The target, an archaeal PadR family transcriptional regulator: MASGKPMNRLRRKTTTECLWPYILSLMKEEPIYAYEIRDMVEKRFGFKVGQVTAYMVLYKLEKEGYVETEWRQVNNRQRKYYKITPPGNRAFKDAKEYLKEASESL

The starting binder: GEEEESEADILKQIAKKIFEVFLKMKKAKNFDEVEDDLFDLFRWLDKKIENLPLPIRIEIIKQVIKELDKAQ

This is the structural model for those sequences.
Amino acid sequence: MASGKPMNRLRRKTTTECLWPYILSLMKEEPIYAYEIRDMVEKRFGFKVGQVTAYMVLYKLEKEGYVETEWRQVNNRQRKYYKITPPGNRAFKDAKEYLKEASESL
Amino acid sequence: GEEEESEADILKQIAKKIFEVFLKMKKAKNFDEVEDDLFDLFRWLDKKIENLPLPIRIEIIKQVIKELDKAQ
């Protein structure tokens, strides 16, 4: 059964507590508006994430240079959009390769 | 009332909880020792503020980020 304590921890550790590759994946095509991240994660990846967790991950990604921000005028309001940087794109690709290798070595 | 927590009561609880976690951060030798505590804090906070208006929730989040930046 996939719902015991170890499996619950694995799921948490590979989704909400390792959110950064999922967020970067959302940014590959277009910059994203931070308020929409939770809905985008749920729709594309099927798990829920809290607003605090999402913002904290964005903060860390920006601090490490993996994303950058730009202000856009949308409907007479300034909105802060996030876009992936070249280092962020490389980190995303490395994360995908790591996860694939980890899964295959089990 | 007690059953309908005020914004002030919520903010007091948040400040107390953040202070408790920051004390653990000060004692920790590395991030791994407090990572679970930080994510527990984030989940607790998300639930605690879920019924507040969105502008208020975002303001709280920005303040929490500001405090974490000071701790680094």
């Amino acid at each position: 059964m996939a719902s015991g304590k170890p499996m619950n921890r694995l799921r948490r550790k590979t989704t909400t507590e390792c959110l950064w590759p999922y967020i970067l994946s959302l940014m590959k095509e277009e910059p994203i508006y931070a308020y929409e991240i939770r809905d985008m994660v749920e729709k594309r990846f099927g798990f829920k994430v809290g607003q605090v967790t999402a913002y904290m991950v964005l903060y860390k990604l920006e601090k490490e240079g993996y994303v950058e921000t730009e202000w856009r005028q949308v409907n007479n309001r300034q909105r802060k959009y996030y876009k992936i940087t070249p280092p962020g794109n490389r980190a995303f690709k490395d994360a995908k390769e790591y996860l694939k290798e980890a899964s295959e070595s089990l | 009332g007690e059953e309908e927590e005020s914004e002030a009561d919520i903010l007091k609880q948040i400040a107390k909880k953040i202070f408790e976690v920051f004390l653990k951060m000060k004692k920790a030798k590395n991030f791994d020792e407090v990572e679970d505590d930080l994510f527990d804090l984030f989940r607790w906070l998300d639930k605690k503020i879920e019924n507040l208006p969105l502008p208020i929730r975002i303001e709280i989040i920005k303040q929490v980020i500001k405090e974490l930046d000071k701790a680094q």

The binder met the target with its second and third helices. They covered a largely nonpolar helical surface formed by the target's V52, Y55, M56 and Y59, with Y35 and Q51 toward one end and K63 toward the other. Alongside lay a charged patch containing the target's R12, K13 and E17. All structures and binding outcomes here come from prediction, and none was measured. Each variant was compared with the parent sequence, meaning the best binder up to that point, and all mutations were in the binder.

L54F was expected to leave affinity for the target intact. On helix 3, L54 had rested against the target's Y35, and the phenylalanine reached Q51 as well. Binder D46 gained hydrogen bonds to target T53, but binder I58 lost touch with Y35 and Q51. The gains and losses may have cancelled, and the parent sequence was kept.

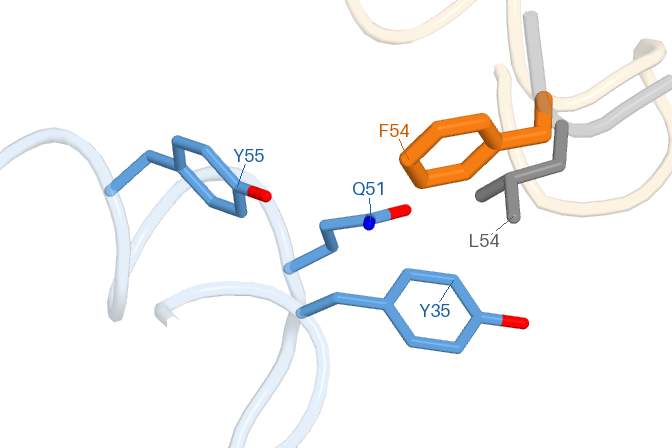
L54F beside target Y35, Q51 and Y55, with the old side chain gray, the new one orange and target residues blue. Throughout, dashed lines are the polar contacts of just the one model drawn; the discussion ignores those that don't recur across predictions.

Under I65F, the modelled interface became weaker. I65, on helix 3, had sat against the target's M56 and Y59, and the variant could not be placed reliably on the target. A rigid ring may have been too bulky for a space that suited isoleucine. The mutation was dropped.

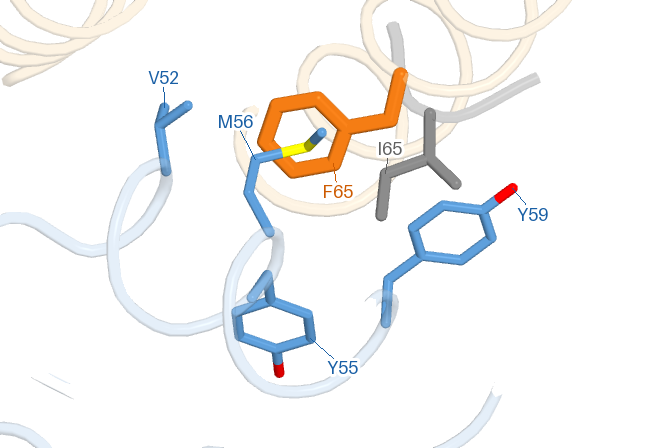
I65F laid onto the parent's pose, near target V52, Y55, M56 and Y59.

The D36K/L45Y/L68Y/D69S variant was predicted to bind worse and was discarded. It replaced the aspartates that paired with the target's K13 and K63, and enlarged the leucines lying on target V52 and M56. No dependable binding geometry emerged. Putting a lysine opposite K13 could have been costly, but the mutations' effects could not be separated.

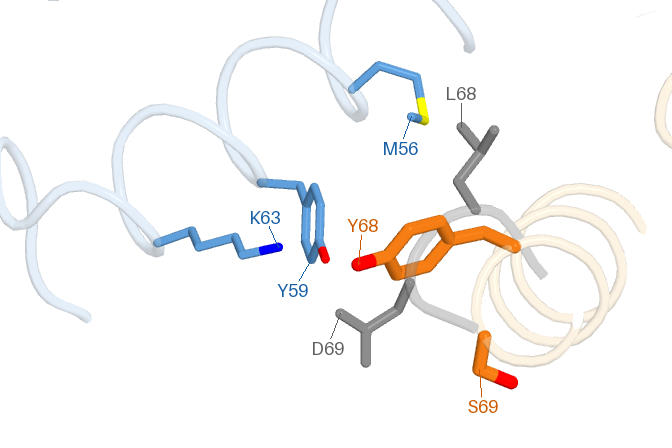
L68Y and D69S laid onto the parent's pose, near target M56, Y59 and K63.

The D36N/F42Q/R43L/D69T change seemed to hurt predicted binding and was also set aside. It removed the charges that formed salt bridges with the target's K13, E17 and K63, and swapped the ring covering target V52 and M56 for a polar amide. Any of these losses might explain why its placement was uncertain.

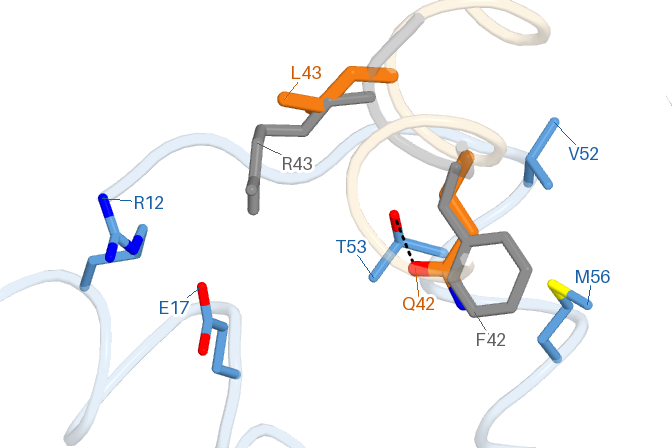
F42Q and R43L near target R12, E17, V52, T53 and M56.

L68Y alone was expected to raise affinity greatly. Near the end of helix 3, the leucine had touched only the target's M56, whereas tyrosine extended to Y59 and K60. Binder V64 also settled against M56 and binder D46 hydrogen-bonded to target T53, although contacts with target Y35 and Q51 thinned. The broad ring probably covered surface that leucine could not reach. This became the parent sequence, and it suggested that the earlier combination containing L68Y had suffered from its other mutations.

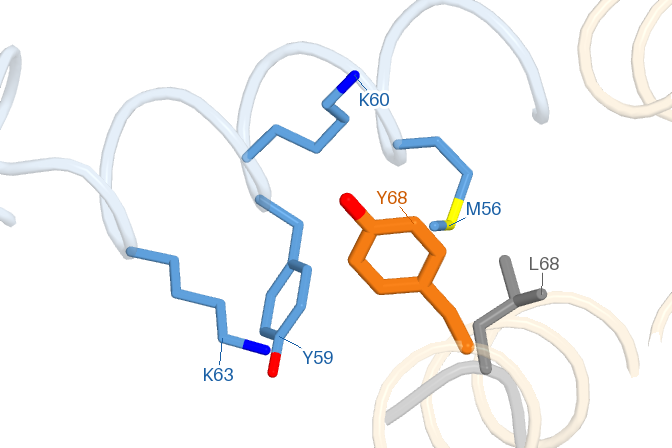
L68Y beside target M56, Y59, K60 and K63.

Under D36G/R57K, the computed interface became weaker, so neither mutation was kept. In the parent sequence, D36 on helix 2 formed salt bridges with the target's R9 and K13, and R57 on helix 3 hydrogen-bonded to target Q51. Neither replacement held a lasting contact. Glycine has no side chain to pair and tends to loosen helices, while lysine lacks arginine's broad hydrogen-bonding group, so either could have contributed.

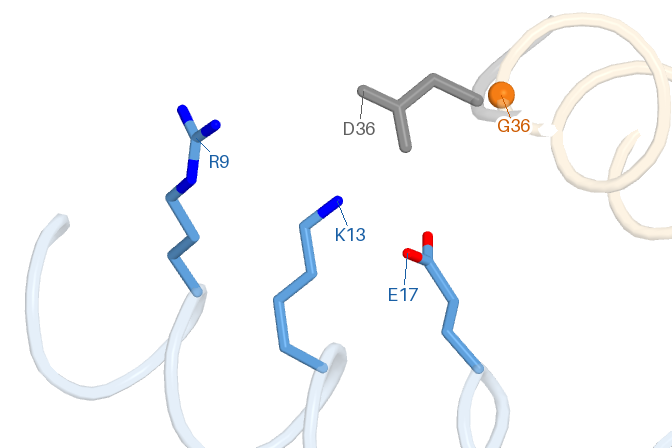
D36G near target R9, K13 and E17.

The F39I/L45Q/R57S/D69Q variant was predicted to bind far worse and was rejected. The original residues had lain against the target's E17 and V52, hydrogen-bonded to its Q51, and engaged its Y59 and K63. With changes spread over both helices and no trustworthy model of the complex, the cause remained open.

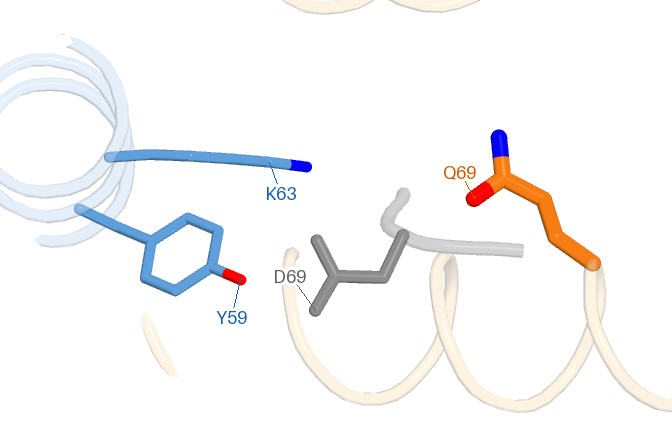
D69Q laid onto the parent's pose, near target Y59 and K63.

The F42W/D46Y change seemed to hurt badly in the prediction and was not retained. On helix 2, F42 had covered the target's V52, T53 and M56. D46 had sat against target G50, hydrogen-bonding to the backbone of Q51 and V52 and to T53. A small carboxylate suits the exposed backbone NH groups at the start of a helix, and tyrosine would be a poor substitute. The variant found no convincing position, though crowding by the tryptophan could also have been responsible.

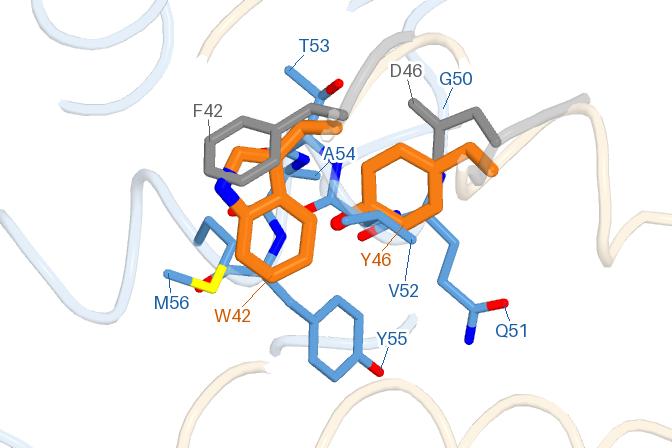
D46Y and F42W laid onto the parent's pose, near target G50 through M56.

R43E was expected to lower affinity. On helix 2, R43 had paired with the target's E17 while sitting near the like-charged R12. Glutamate paired with R12 instead, as did binder D40, but the bridge to E17 was gone. Adding another acid near E17, already close to binder D36 and D40, may have cost more than the new pairs returned. Arginine stayed.

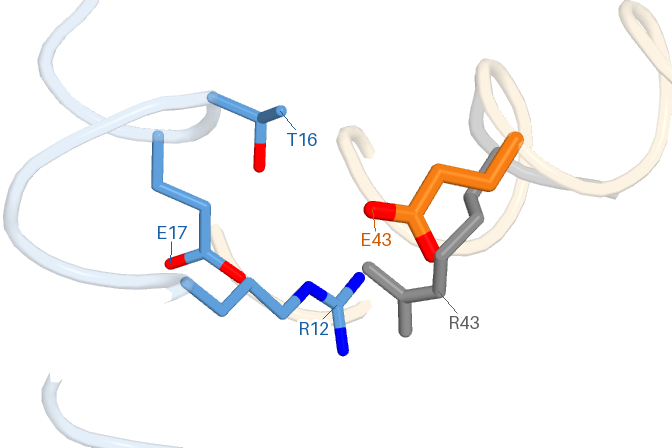
R43E near target R12, T16 and E17.

Under F42Y/L54Y, the predicted interface became stronger. Y42 kept the phenylalanine's contacts with the target's V52, T53 and M56, and Y54 lay against target Y35, where the leucine had by then only grazed Q51. Binder F39 also reached target T53 and V57, while binder Y68 lost target K60. Neither hydroxyl showed a hydrogen bond to the target, so improved packing was the likelier explanation. The pair entered the parent sequence together, with the credit unresolved.

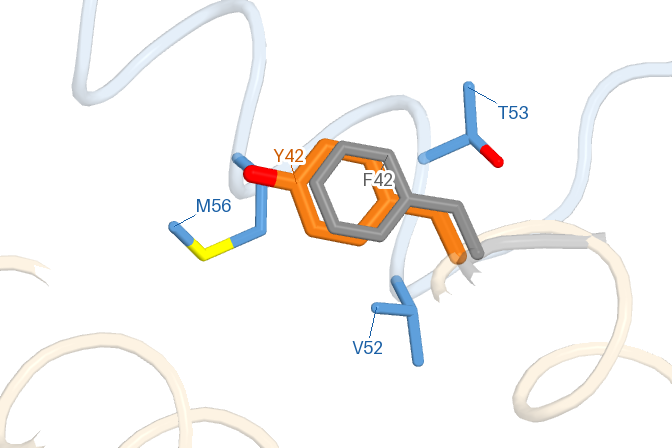
F42Y beside target V52, T53 and M56.

The I58Y variant was predicted to bind about as well. On helix 3, isoleucine had leaned on the target's Y55, but the larger tyrosine only brushed it, and binder I49 lost contact with target V52. These contacts apparently mattered little here, and I58 remained.

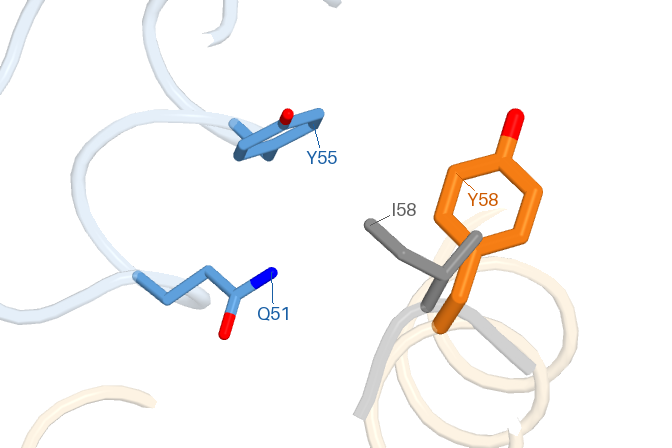
I58Y near target Q51 and Y55.

The F39Q change seemed to do nothing to predicted binding and was not adopted. Glutamine on helix 2 still lay against the target's E17 but gave up the ring's contacts with T53 and V57. Binder Y42 also lost T53, while binder Y68 regained target K60. Position 39 thus appeared not to require an aromatic side chain.

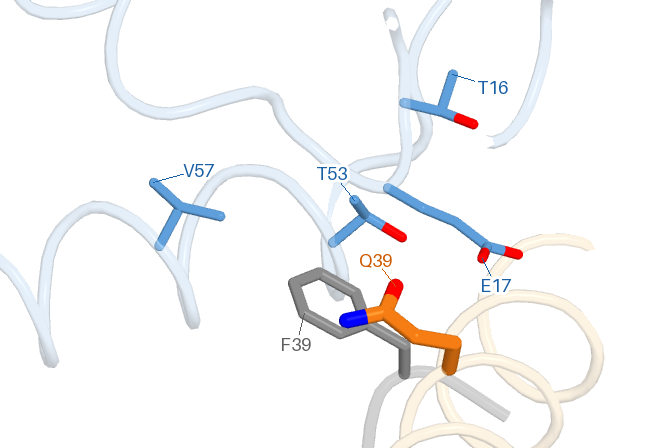
F39Q near target T16, E17, T53 and V57.

L45I/I49E/I58V/D69N was expected to lower affinity sharply and was discarded. I45 still touched the target's V52, but E49 scarcely did, and the shorter V58 no longer held Y55. N69 kept its hydrogen bond and packing with target Y59 but, being neutral, lost the salt bridge to K63. Binder D46 also lost its bond to the backbone of target T53. A charge beside nonpolar V52 was one plausible cost among several.

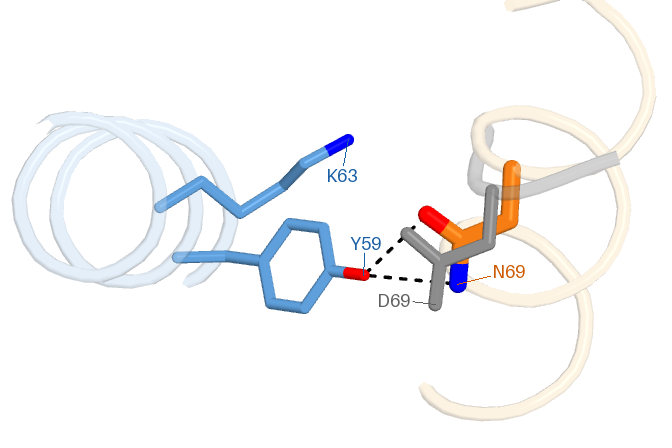
D69N near target Y59 and K63.

Under E7D/M25A/F39W/I58M, the modelled interface became stronger, and all four mutations joined the parent sequence. Positions 7 and 25, on helix 1, had no persistent target contact before or after. W39 lay against the target's E17 and V57 but lost T53, M58 kept isoleucine's contact with Y55, and binder Y68 traded target Y59 for K60. These contacts did not explain the gain, and no mutation could be singled out.

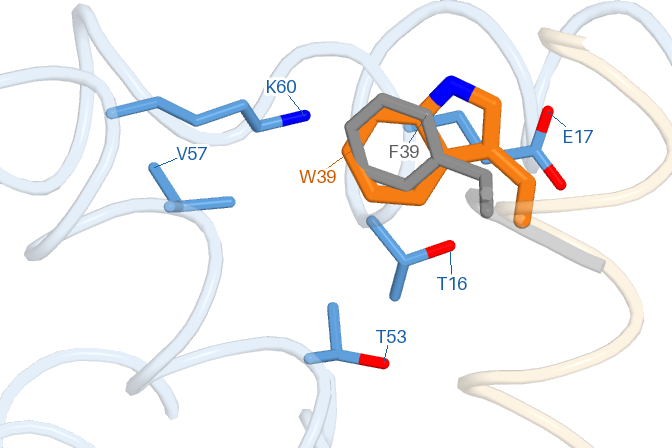
F39W near target T16, E17, T53, V57 and K60.

The R43P/Y68W variant was predicted to bind far worse and was rejected. Proline lost the salt bridge to the target's E17 and only skimmed T53. W68 kept target M56 and K60 and added Y59, and binder Y42 gained a hydrogen bond to K60. Proline within helix 2 was the natural suspect, since it interrupts backbone hydrogen bonding, but tryptophan was never tested alone.

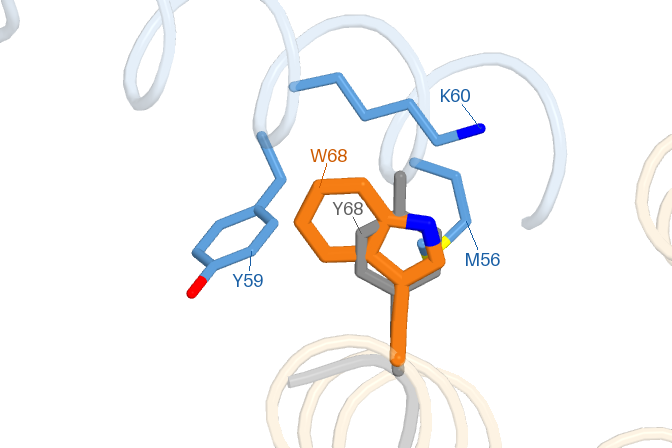
Y68W beside target M56, Y59 and K60.

The W39R/L45M/D46M/I65Y change seemed to hurt predicted binding severely, and the parent sequence stood. It altered residues lying on the target's E17, V57 and V52, removed the carboxylate bonded to the backbone of target Q51 through T53, and put a ring opposite target M56 and Y59. The complex could not be modelled with confidence. This echoed the earlier results at positions 46 and 65 without isolating either.

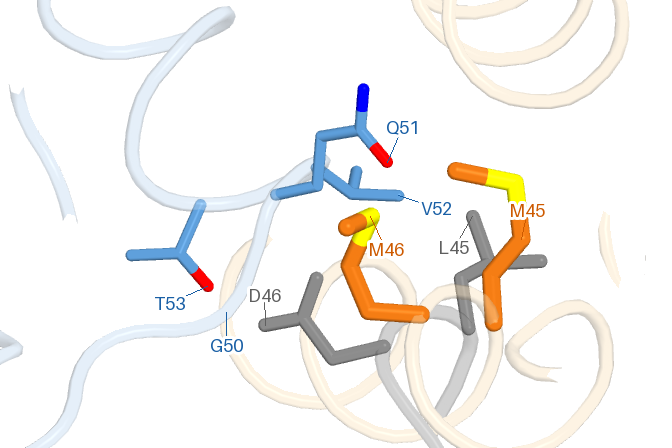
D46M and L45M laid onto the parent's pose, near target G50, Q51, V52 and T53.

The best design carried E7D/M25A/F39W/F42Y/L54Y/I58M/L68Y and was predicted to bind far better than the start, with a confidently modelled interface: GEEEESDADILKQIAKKIFEVFLKAKKAKNFDEVEDDLWDLYRWLDKKIENLPYPIRMEIIKQVIKEYDKAQ

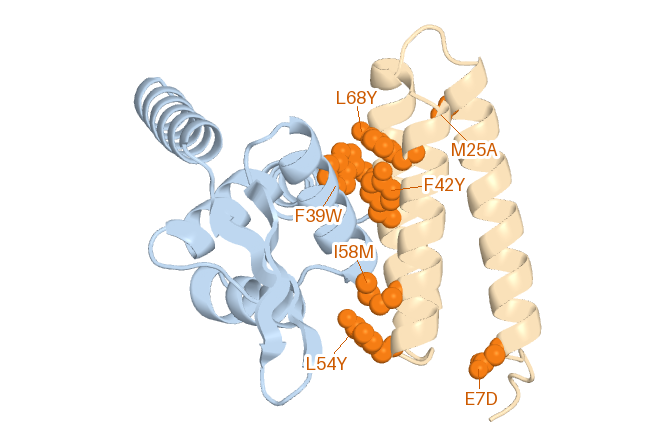
The final complex, with the target pale blue, the binder pale orange and side chains that differ from the start as orange spheres.

Overall, the predictions favored a binder that covered the target's V52, Y55 and M56 with nonpolar side chains and held polar partners around them. The clearest preference was for tyrosine over leucine at binder position 68, over target M56 and its neighbors. The best design also had a ring at 42, aliphatic residues at 45, 49 and 61, and isoleucine at 65, where phenylalanine was disfavored. Binder positions 39, 54 and 58 were more tolerant, with tryptophan, tyrosine and methionine favored only as parts of combinations.

Among polar residues, the predictions favored keeping binder R43 opposite target E17. On evidence from combined mutations alone, they also favored binder D46 against the backbone of target Q51 through T53, D36 by target R9 and K13, R57 by target Q51, and D69 by target Y59. They argued against reversing the charge at 43 and, more tentatively, against proline in helix 2, bulky replacements for D46, and polar or charged side chains over the target's V52.